The target, the HicB-like antitoxin domain-containing protein of a bacterial toxin-antitoxin system: MTKSYTYRTIIEPDGKFFHGYVPALSGCHTFGKTIAETKRHLKDAIEVYIESLIQEKKIIPSDASFESFETVSFPYPHKVYA

The starting binder, a 119-residue nanobody (VHH): QVQLQESGGGLVQSGGSLRLSCAASRNILSLDFLGWYRQAPGNQRELVASITKLGHILYVDSVKGRFTISRDIAENTVYLQMNSLNPEDTAVYYCKGISQENRIANDYWGKGTQVTVSS

The site on the target had three parts. Its strands presented Asp14 and a run of ring-bearing side chains: Phe17, His19, Tyr21, His29 and Phe31. Its loops supplied Val22, Pro23, Ser26, Gly27 and Lys33, and a helical stretch carried Glu37, His41, Ala45, Val48 and Tyr49. Residues are numbered sequentially along each chain, without an antibody numbering scheme.

All structures and outcomes here were computed, so each verdict reflects a predicted interface and no measured affinity. A script made each trial's changes on the incumbent, meaning the best design so far. At the outset that was the starting nanobody, which could not be placed on the target with confidence.

Trial 1 combined Asp32→Arg in the binder's CDR1, Lys53→Asn in CDR2, and Ile98→Asn and Arg103→Trp in CDR3. It scored below the incumbent. The set reversed one charge, removed two others and added a large aromatic ring, but neither design had a reliable pose, so no contact could explain the drop.

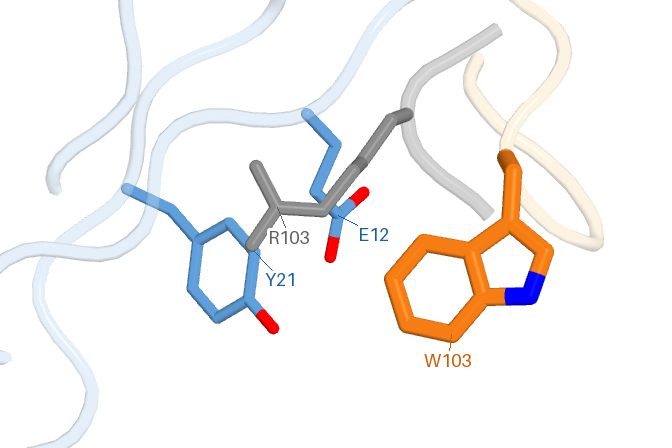
Arg103→Trp near target Glu12 and Tyr21 with the designs superimposed; in the close-ups, the old side chain is gray, the new one orange and the target's residues blue. Only one of the repeated predictions is pictured each time, with dashes for its possible hydrogen bonds; some don't hold up in repeat predictions, and the text doesn't count them.

Trial 2 made Asp32→Thr and Phe33→Tyr in CDR1 with Lys96→Val and Ile98→Val in CDR3, and gave a poorer predicted binder. Two charged side chains gave way to short, branched ones, while the other changes were conservative. The placement stayed uncertain, and no single change could be blamed.

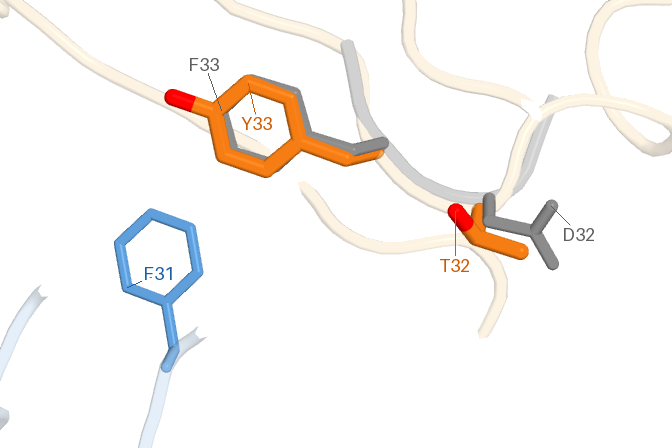
Asp32→Thr and Phe33→Tyr with target Phe31, the designs superimposed.

In trial 3, Leu58→Ala in CDR2 came with Gln100→Phe, Arg103→Tyr and Ala105→Asp in CDR3. This variant scored below the starting nanobody. Aromatic rings can bury a good deal of surface when they find a partner, but this more aromatic, more acidic CDR3 produced no convincing docking.

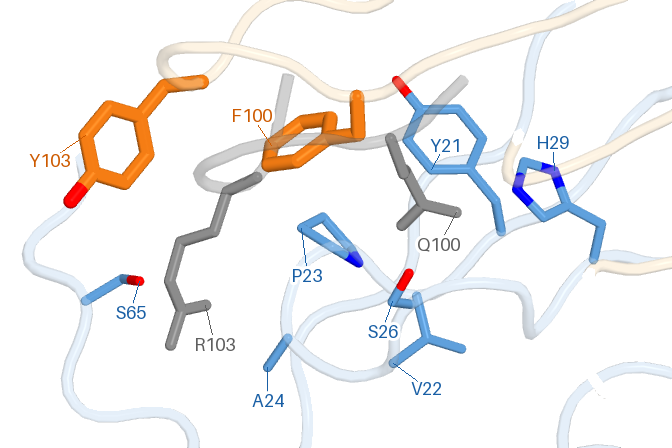
Gln100→Phe and Arg103→Tyr among target Tyr21, Pro23, Ser26, His29 and Ser65.

Trial 4 tested Thr52→Ser alone, and the result was a poorer predicted binder. The change removed a methyl group from CDR2 and kept the hydroxyl. With no trustworthy pose on either side, the reason for its cost remained unknown.

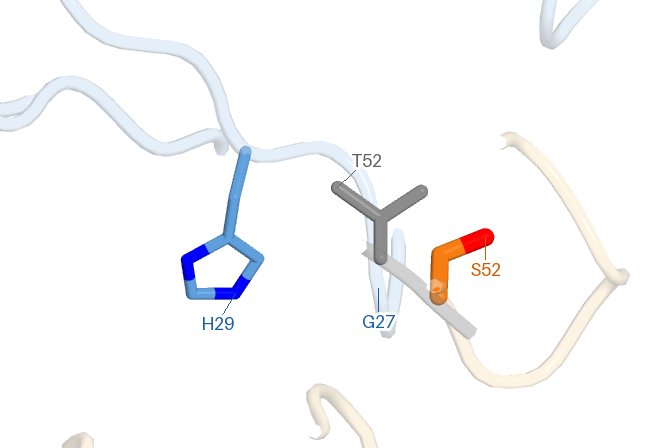
Thr52→Ser beside target Gly27 and His29.

Trial 5, Ile98→Leu in CDR3, scored below the incumbent. The two side chains are equal in size and differ in where they branch. That can alter packing or backbone preference, but the modelled complexes were too uncertain to show either effect.

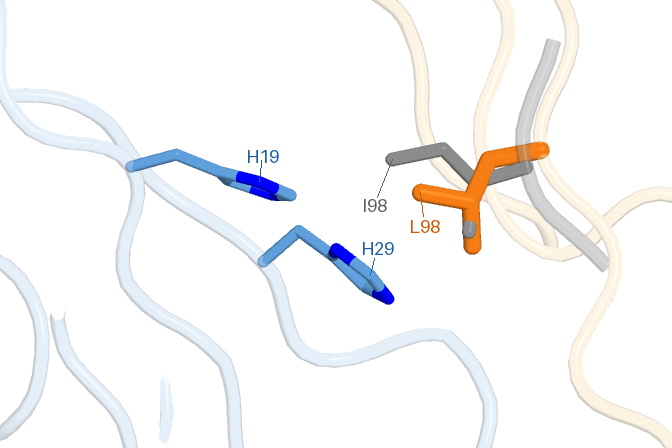
Ile98→Leu near target His19 and His29.

Trial 6 paired Leu58→Tyr in CDR2 with Arg103→Gly in CDR3 and came out about level with the incumbent, which stayed. Adding a ring to one loop and stripping a long, charged side chain from the other left the nanobody without a settled position on the target.

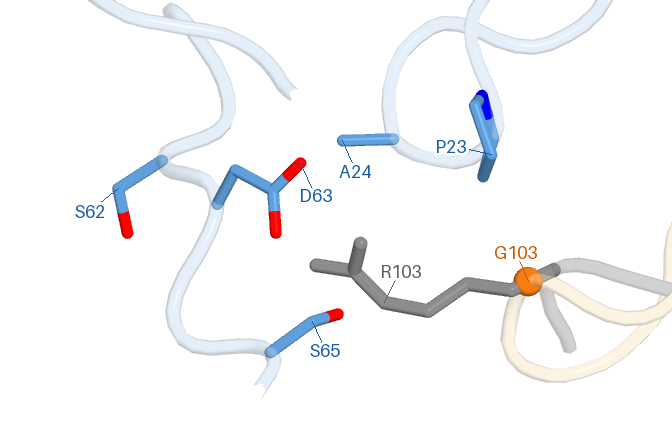
Arg103→Gly with target Pro23, Ala24, Ser62, Asp63 and Ser65.

In trial 7, the single change Arg103→Ile made a poorer predicted binder. A flexible, positive CDR3 side chain became a branched hydrophobic one. Without a dependable pose, it was unclear whether the lost charge or the new shape mattered.

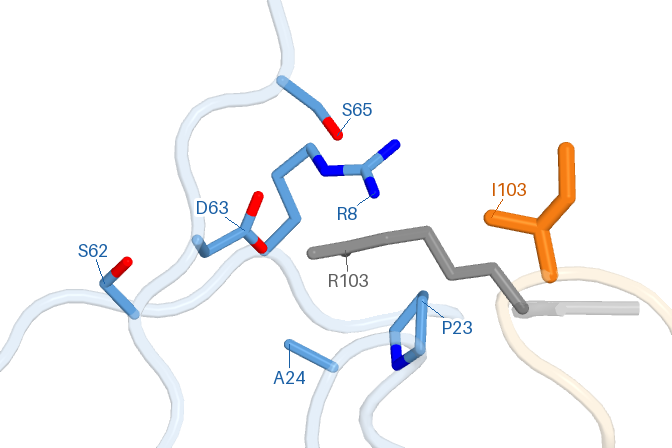
Arg103→Ile near target Arg8, Pro23, Ala24, Asp63 and Ser65.

Trial 8 introduced Leu54→Glu in CDR2 and scored below the incumbent. A carboxylate is costly to bury, so this position may have preferred a hydrophobic side chain. That was only an inference from chemistry, since neither design docked convincingly.

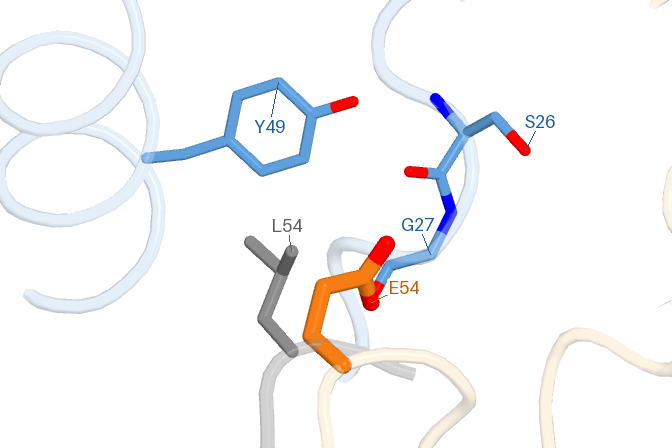
Leu54→Glu beside target Ser26, Gly27 and Tyr49.

Trial 9 made Ser50→Gly and Leu58→Val, and the prediction was essentially unchanged. Both changes trimmed CDR2 side chains, and the binding mode remained unresolved. The starting sequence was still the incumbent.

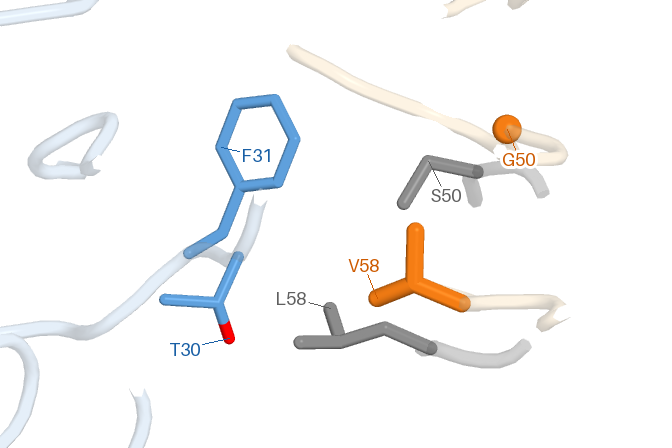
Leu58→Val and Ser50→Gly with target Thr30 and Phe31.

Trial 10 combined Phe33→Asn in CDR1 with Thr52→Ser, Leu54→Ile and Leu58→Tyr in CDR2. The modelled interface improved, and all four changes were carried forward. The nanobody now took up a well-defined pose. Its Tyr58 lay against target Phe31, Gly32 and His41, spanning strand and helix, while its Ile54 met Tyr49 on the target's helix. Binder Asn33 rested on target His29, and binder Ser52 only grazed target Gly27 and His29.

The gain belonged to the set. Thr52→Ser had scored lower on its own, and Leu58→Tyr had made no difference when paired with Arg103→Gly, so the value of these residues probably depended on their neighbours.

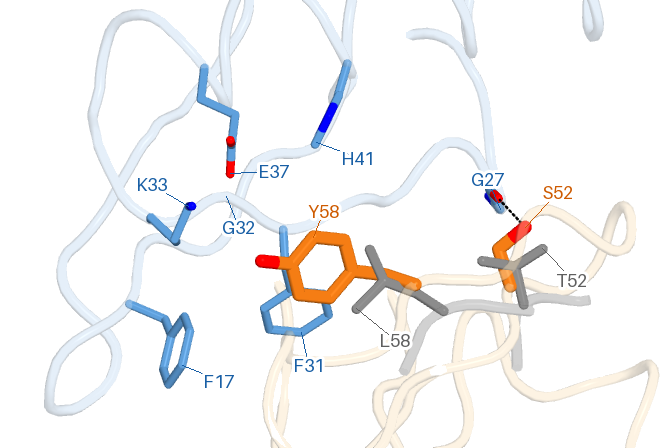
Leu58→Tyr and Thr52→Ser among target Phe17, Gly27, Phe31, Gly32 and His41.

Trial 11 applied Asp32→Tyr in CDR1 and Ser50→Gly in CDR2, and scored far below the new incumbent. Binder Asp32 had hydrogen-bonded to target Ser26 and the backbone of Gly27, while lying against Gly27 and His29. Binder Ser50 had sat against target Phe31. After the changes, the pose was no longer reliable. A bulky tyrosine probably could not reproduce the short polar links of aspartate, and glycine offered Phe31 no side chain, though the trial did not separate these effects.

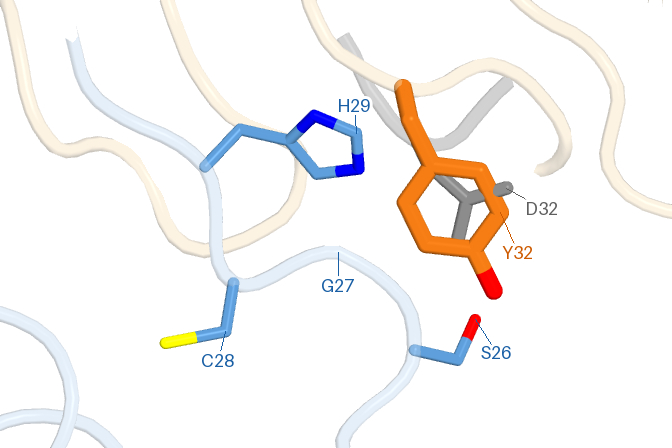
Asp32→Tyr with target Ser26, Gly27, Cys28 and His29, the designs superimposed.

Trial 12 changed four CDR2 positions, with Ser50→Thr, Lys53→Arg, Ile54→Pro and Tyr58→Arg. It was a much poorer predicted binder. In the incumbent, Ser50 and Tyr58 had shared target Phe31, Lys53 had touched target Gly27, and Ile54 had leaned on target Tyr49. The variant could not be placed with any certainty. Proline may have distorted the loop, or arginine may have been a poor substitute for the flat ring at 58, and the two milder changes could not be cleared either.

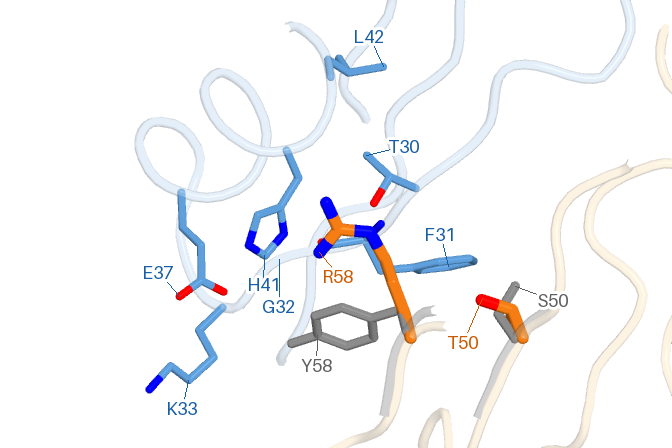
Tyr58→Arg and Ser50→Thr near target Phe31, Gly32, Lys33, Glu37 and His41, the designs superimposed.

Trial 13 was Ala105→Pro in CDR3. It scored far above the incumbent and replaced it. Like the alanine, the proline packed against target Tyr21, and the contacts that changed lay elsewhere. Binder His56 gained a hydrogen bond to target Thr30. Binder Asp32 and Gln100 both came to rest against target Ser26, giving up their packing on target His29 and Tyr21, respectively.

As the only change, the proline earned the credit. Its ring restricts the backbone and sits well against aromatic faces, so a plausible reading is that it held CDR3 in a shape that suited the site.

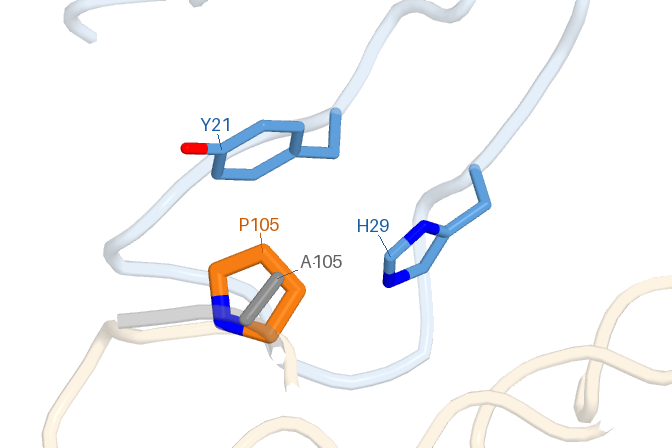
Ala105→Pro beside target Tyr21 and His29.

Trial 14 brought together Asn33→Asp in CDR1, Ile54→Val in CDR2, and Gln100→Met and Arg103→Lys in CDR3. The modelled interface deteriorated sharply. Binder Gln100 had hydrogen-bonded to target His29 and to the backbone of Val22 and Pro23. Methionine, similar in length but lacking the amide, merely lay against target Tyr21 and His29.

Binder Lys103 still touched target Pro23, but lost the arginine's salt bridge to Asp63, hydrogen bond to Ser65 and packing on Ala24. The shorter Val54 reached target Tyr49 but no longer Val48, while Asp33 stayed on target His29. Binder Asp32 also shifted its packing from target Ser26 back to His29. The lost amide was a reasonable suspect, but several modest-looking changes had removed contacts at once.

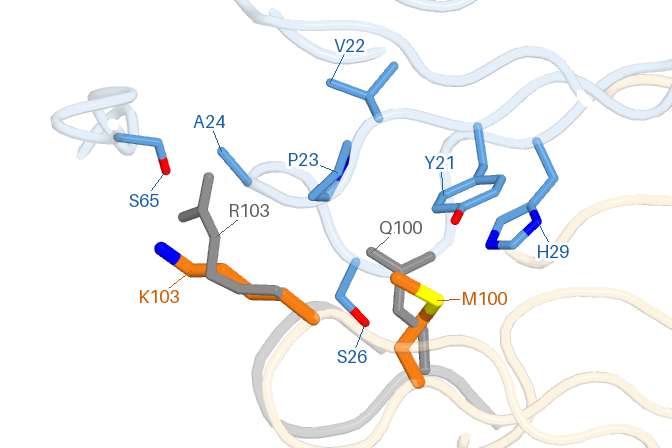
Gln100→Met and Arg103→Lys among target Tyr21, Val22, Pro23, His29 and Ser65.

In trial 15, His56→Val in CDR2 and Arg103→Gly in CDR3 gave a better predicted binder, and both were kept. Binder His56 had hydrogen-bonded to target Thr30 and touched Ala45. Valine gave up that bond and packed against both Ala45 and Val48, a nonpolar patch on the target's helix. Binder Gly103 only brushed target Tyr21 and Pro23. The arginine's links to target Asp63 and Ser65 were gone, but so was its close approach to the like-charged target Arg8.

A better hydrophobic match, relief of repulsion or both may have outweighed the lost polar contacts. Neither change was tested alone, but this design evidently did not need the salt bridge at 103.

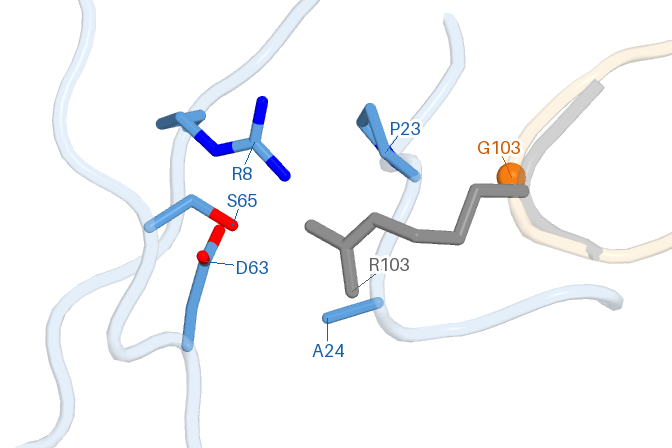
Arg103→Gly with target Arg8, Pro23, Ala24, Asp63 and Ser65.

Trial 16 made Tyr58→Leu, restoring the starting residue at that CDR2 position, and scored far below the incumbent. Leucine kept contact with target Phe31 but did not reach Gly32 or His41. Nearby, binder Lys53 came off target Gly27, and binder Val56 came off target Ala45. This single change showed how much the tyrosine mattered in this pose. Its longer, flatter side chain probably helped seat all of CDR2 across strand and helix.

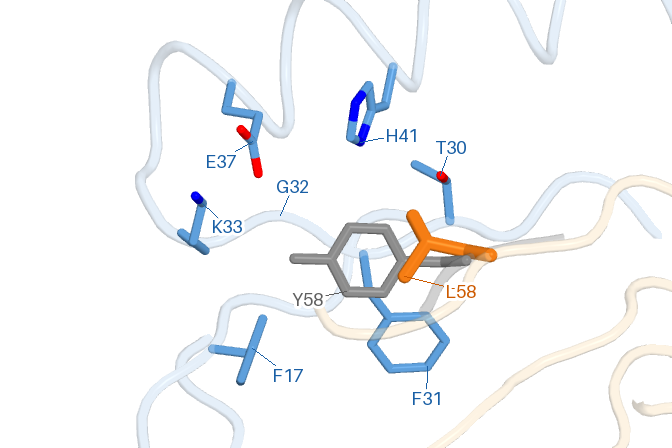
Tyr58→Leu among target Phe17, Phe31, Gly32, Glu37 and His41.

Trial 17 paired Ile54→Ser in CDR2 with Pro105→Met in CDR3, and the modelled interface deteriorated greatly. Binder Ser54 lost target Val48, kept Tyr49 and hydrogen-bonded to the backbone of target Gly27, as did binder Asp32 and Ser52. Binder Met105 touched target His19 as well as Tyr21. Meanwhile, binder Ile98 left target His29, Gln100 lost its bond to the target's Val22 backbone, and Asp32 traded packing on target Ser26 for His29.

The new hydrogen bonds did not make up the difference, perhaps because such bonds largely replace ones already made with water. Less hydrophobic burial at 54 and a looser CDR3 were both possible causes.

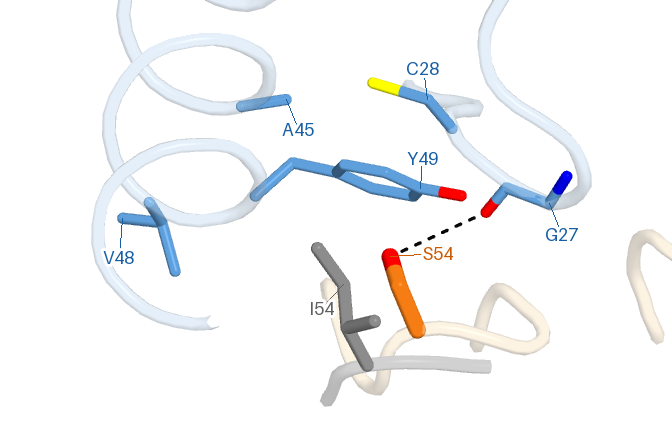
Ile54→Ser near target Gly27, Cys28, Ala45, Val48 and Tyr49.

Trial 18 made Asp32→His in CDR1, Ser50→Asp and Lys53→Thr in CDR2, and Gln100→Phe in CDR3. The variant was a far poorer predicted binder, with no dependable placement. Binder Asp32, Lys53 and Gln100 had all engaged the target loop between Val22 and Gly27, and binder Ser50 had touched target Phe31. Phenylalanine cannot make glutamine's hydrogen bonds, and a carboxylate probably suited the Phe31 ring badly, but the share of each change was unknown.

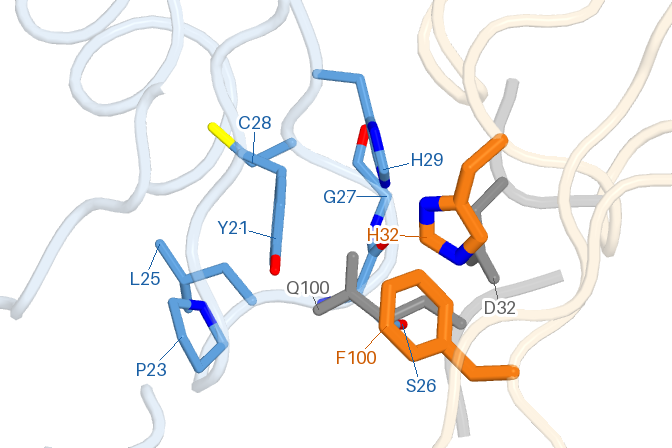
Gln100→Phe and Asp32→His with target Tyr21, Pro23, Ser26, Gly27 and His29, the designs superimposed.

The best design overall was the one from trial 15, which scored far above the start and had a confidently predicted interface. It carried Phe33→Asn, Thr52→Ser, Leu54→Ile, His56→Val, Leu58→Tyr, Arg103→Gly and Ala105→Pro.

Its sequence was: QVQLQESGGGLVQSGGSLRLSCAASRNILSLDNLGWYRQAPGNQRELVASISKIGVIYYVDSVKGRFTISRDIAENTVYLQMNSLNPEDTAVYYCKGISQENGIPNDYWGKGTQVTVSS

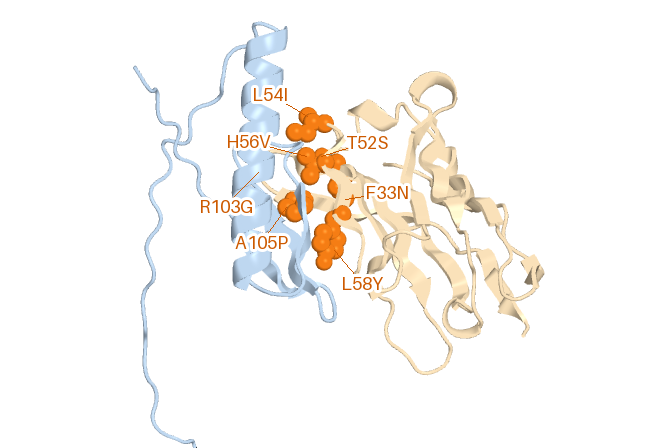
The whole final complex, with the target pale blue, the binder pale orange and the side chains that differ from the start as orange spheres.

For this target, the predictions favored a CDR2 that packed across strand and helix, together with a restrained CDR3. The firmest evidence, from single changes, supported tyrosine at binder position 58, against target Phe31, Gly32 and His41, and proline at 105, against target Tyr21. Grouped changes pointed to branched hydrophobic residues at 54 and 56, isoleucine and valine, covering target Ala45, Val48 and Tyr49. Glycine was enough at 103.

Around the target's loop, the predictions favored polar partners: binder Asp32 for target Ser26, and binder Gln100 for target His29 and the backbone of Val22 and Pro23. Binder Asn33 and Ile98 also lay on that histidine, with Ser50 on target Phe31 and Lys53 on target Gly27. The binder's framework added contacts that no trial tested. Tyr37 hydrogen-bonded to target Asp14, Leu47 and Val60 covered target Phe17, and Asp61 formed a salt bridge with target Lys33.

The clearest thing to avoid was leucine in place of binder Tyr58. The predictions also went against combinations that put a ring at 32, removed the amide at 100, shrank the side chain at 54 or replaced the proline at 105, even when new hydrogen bonds appeared in exchange.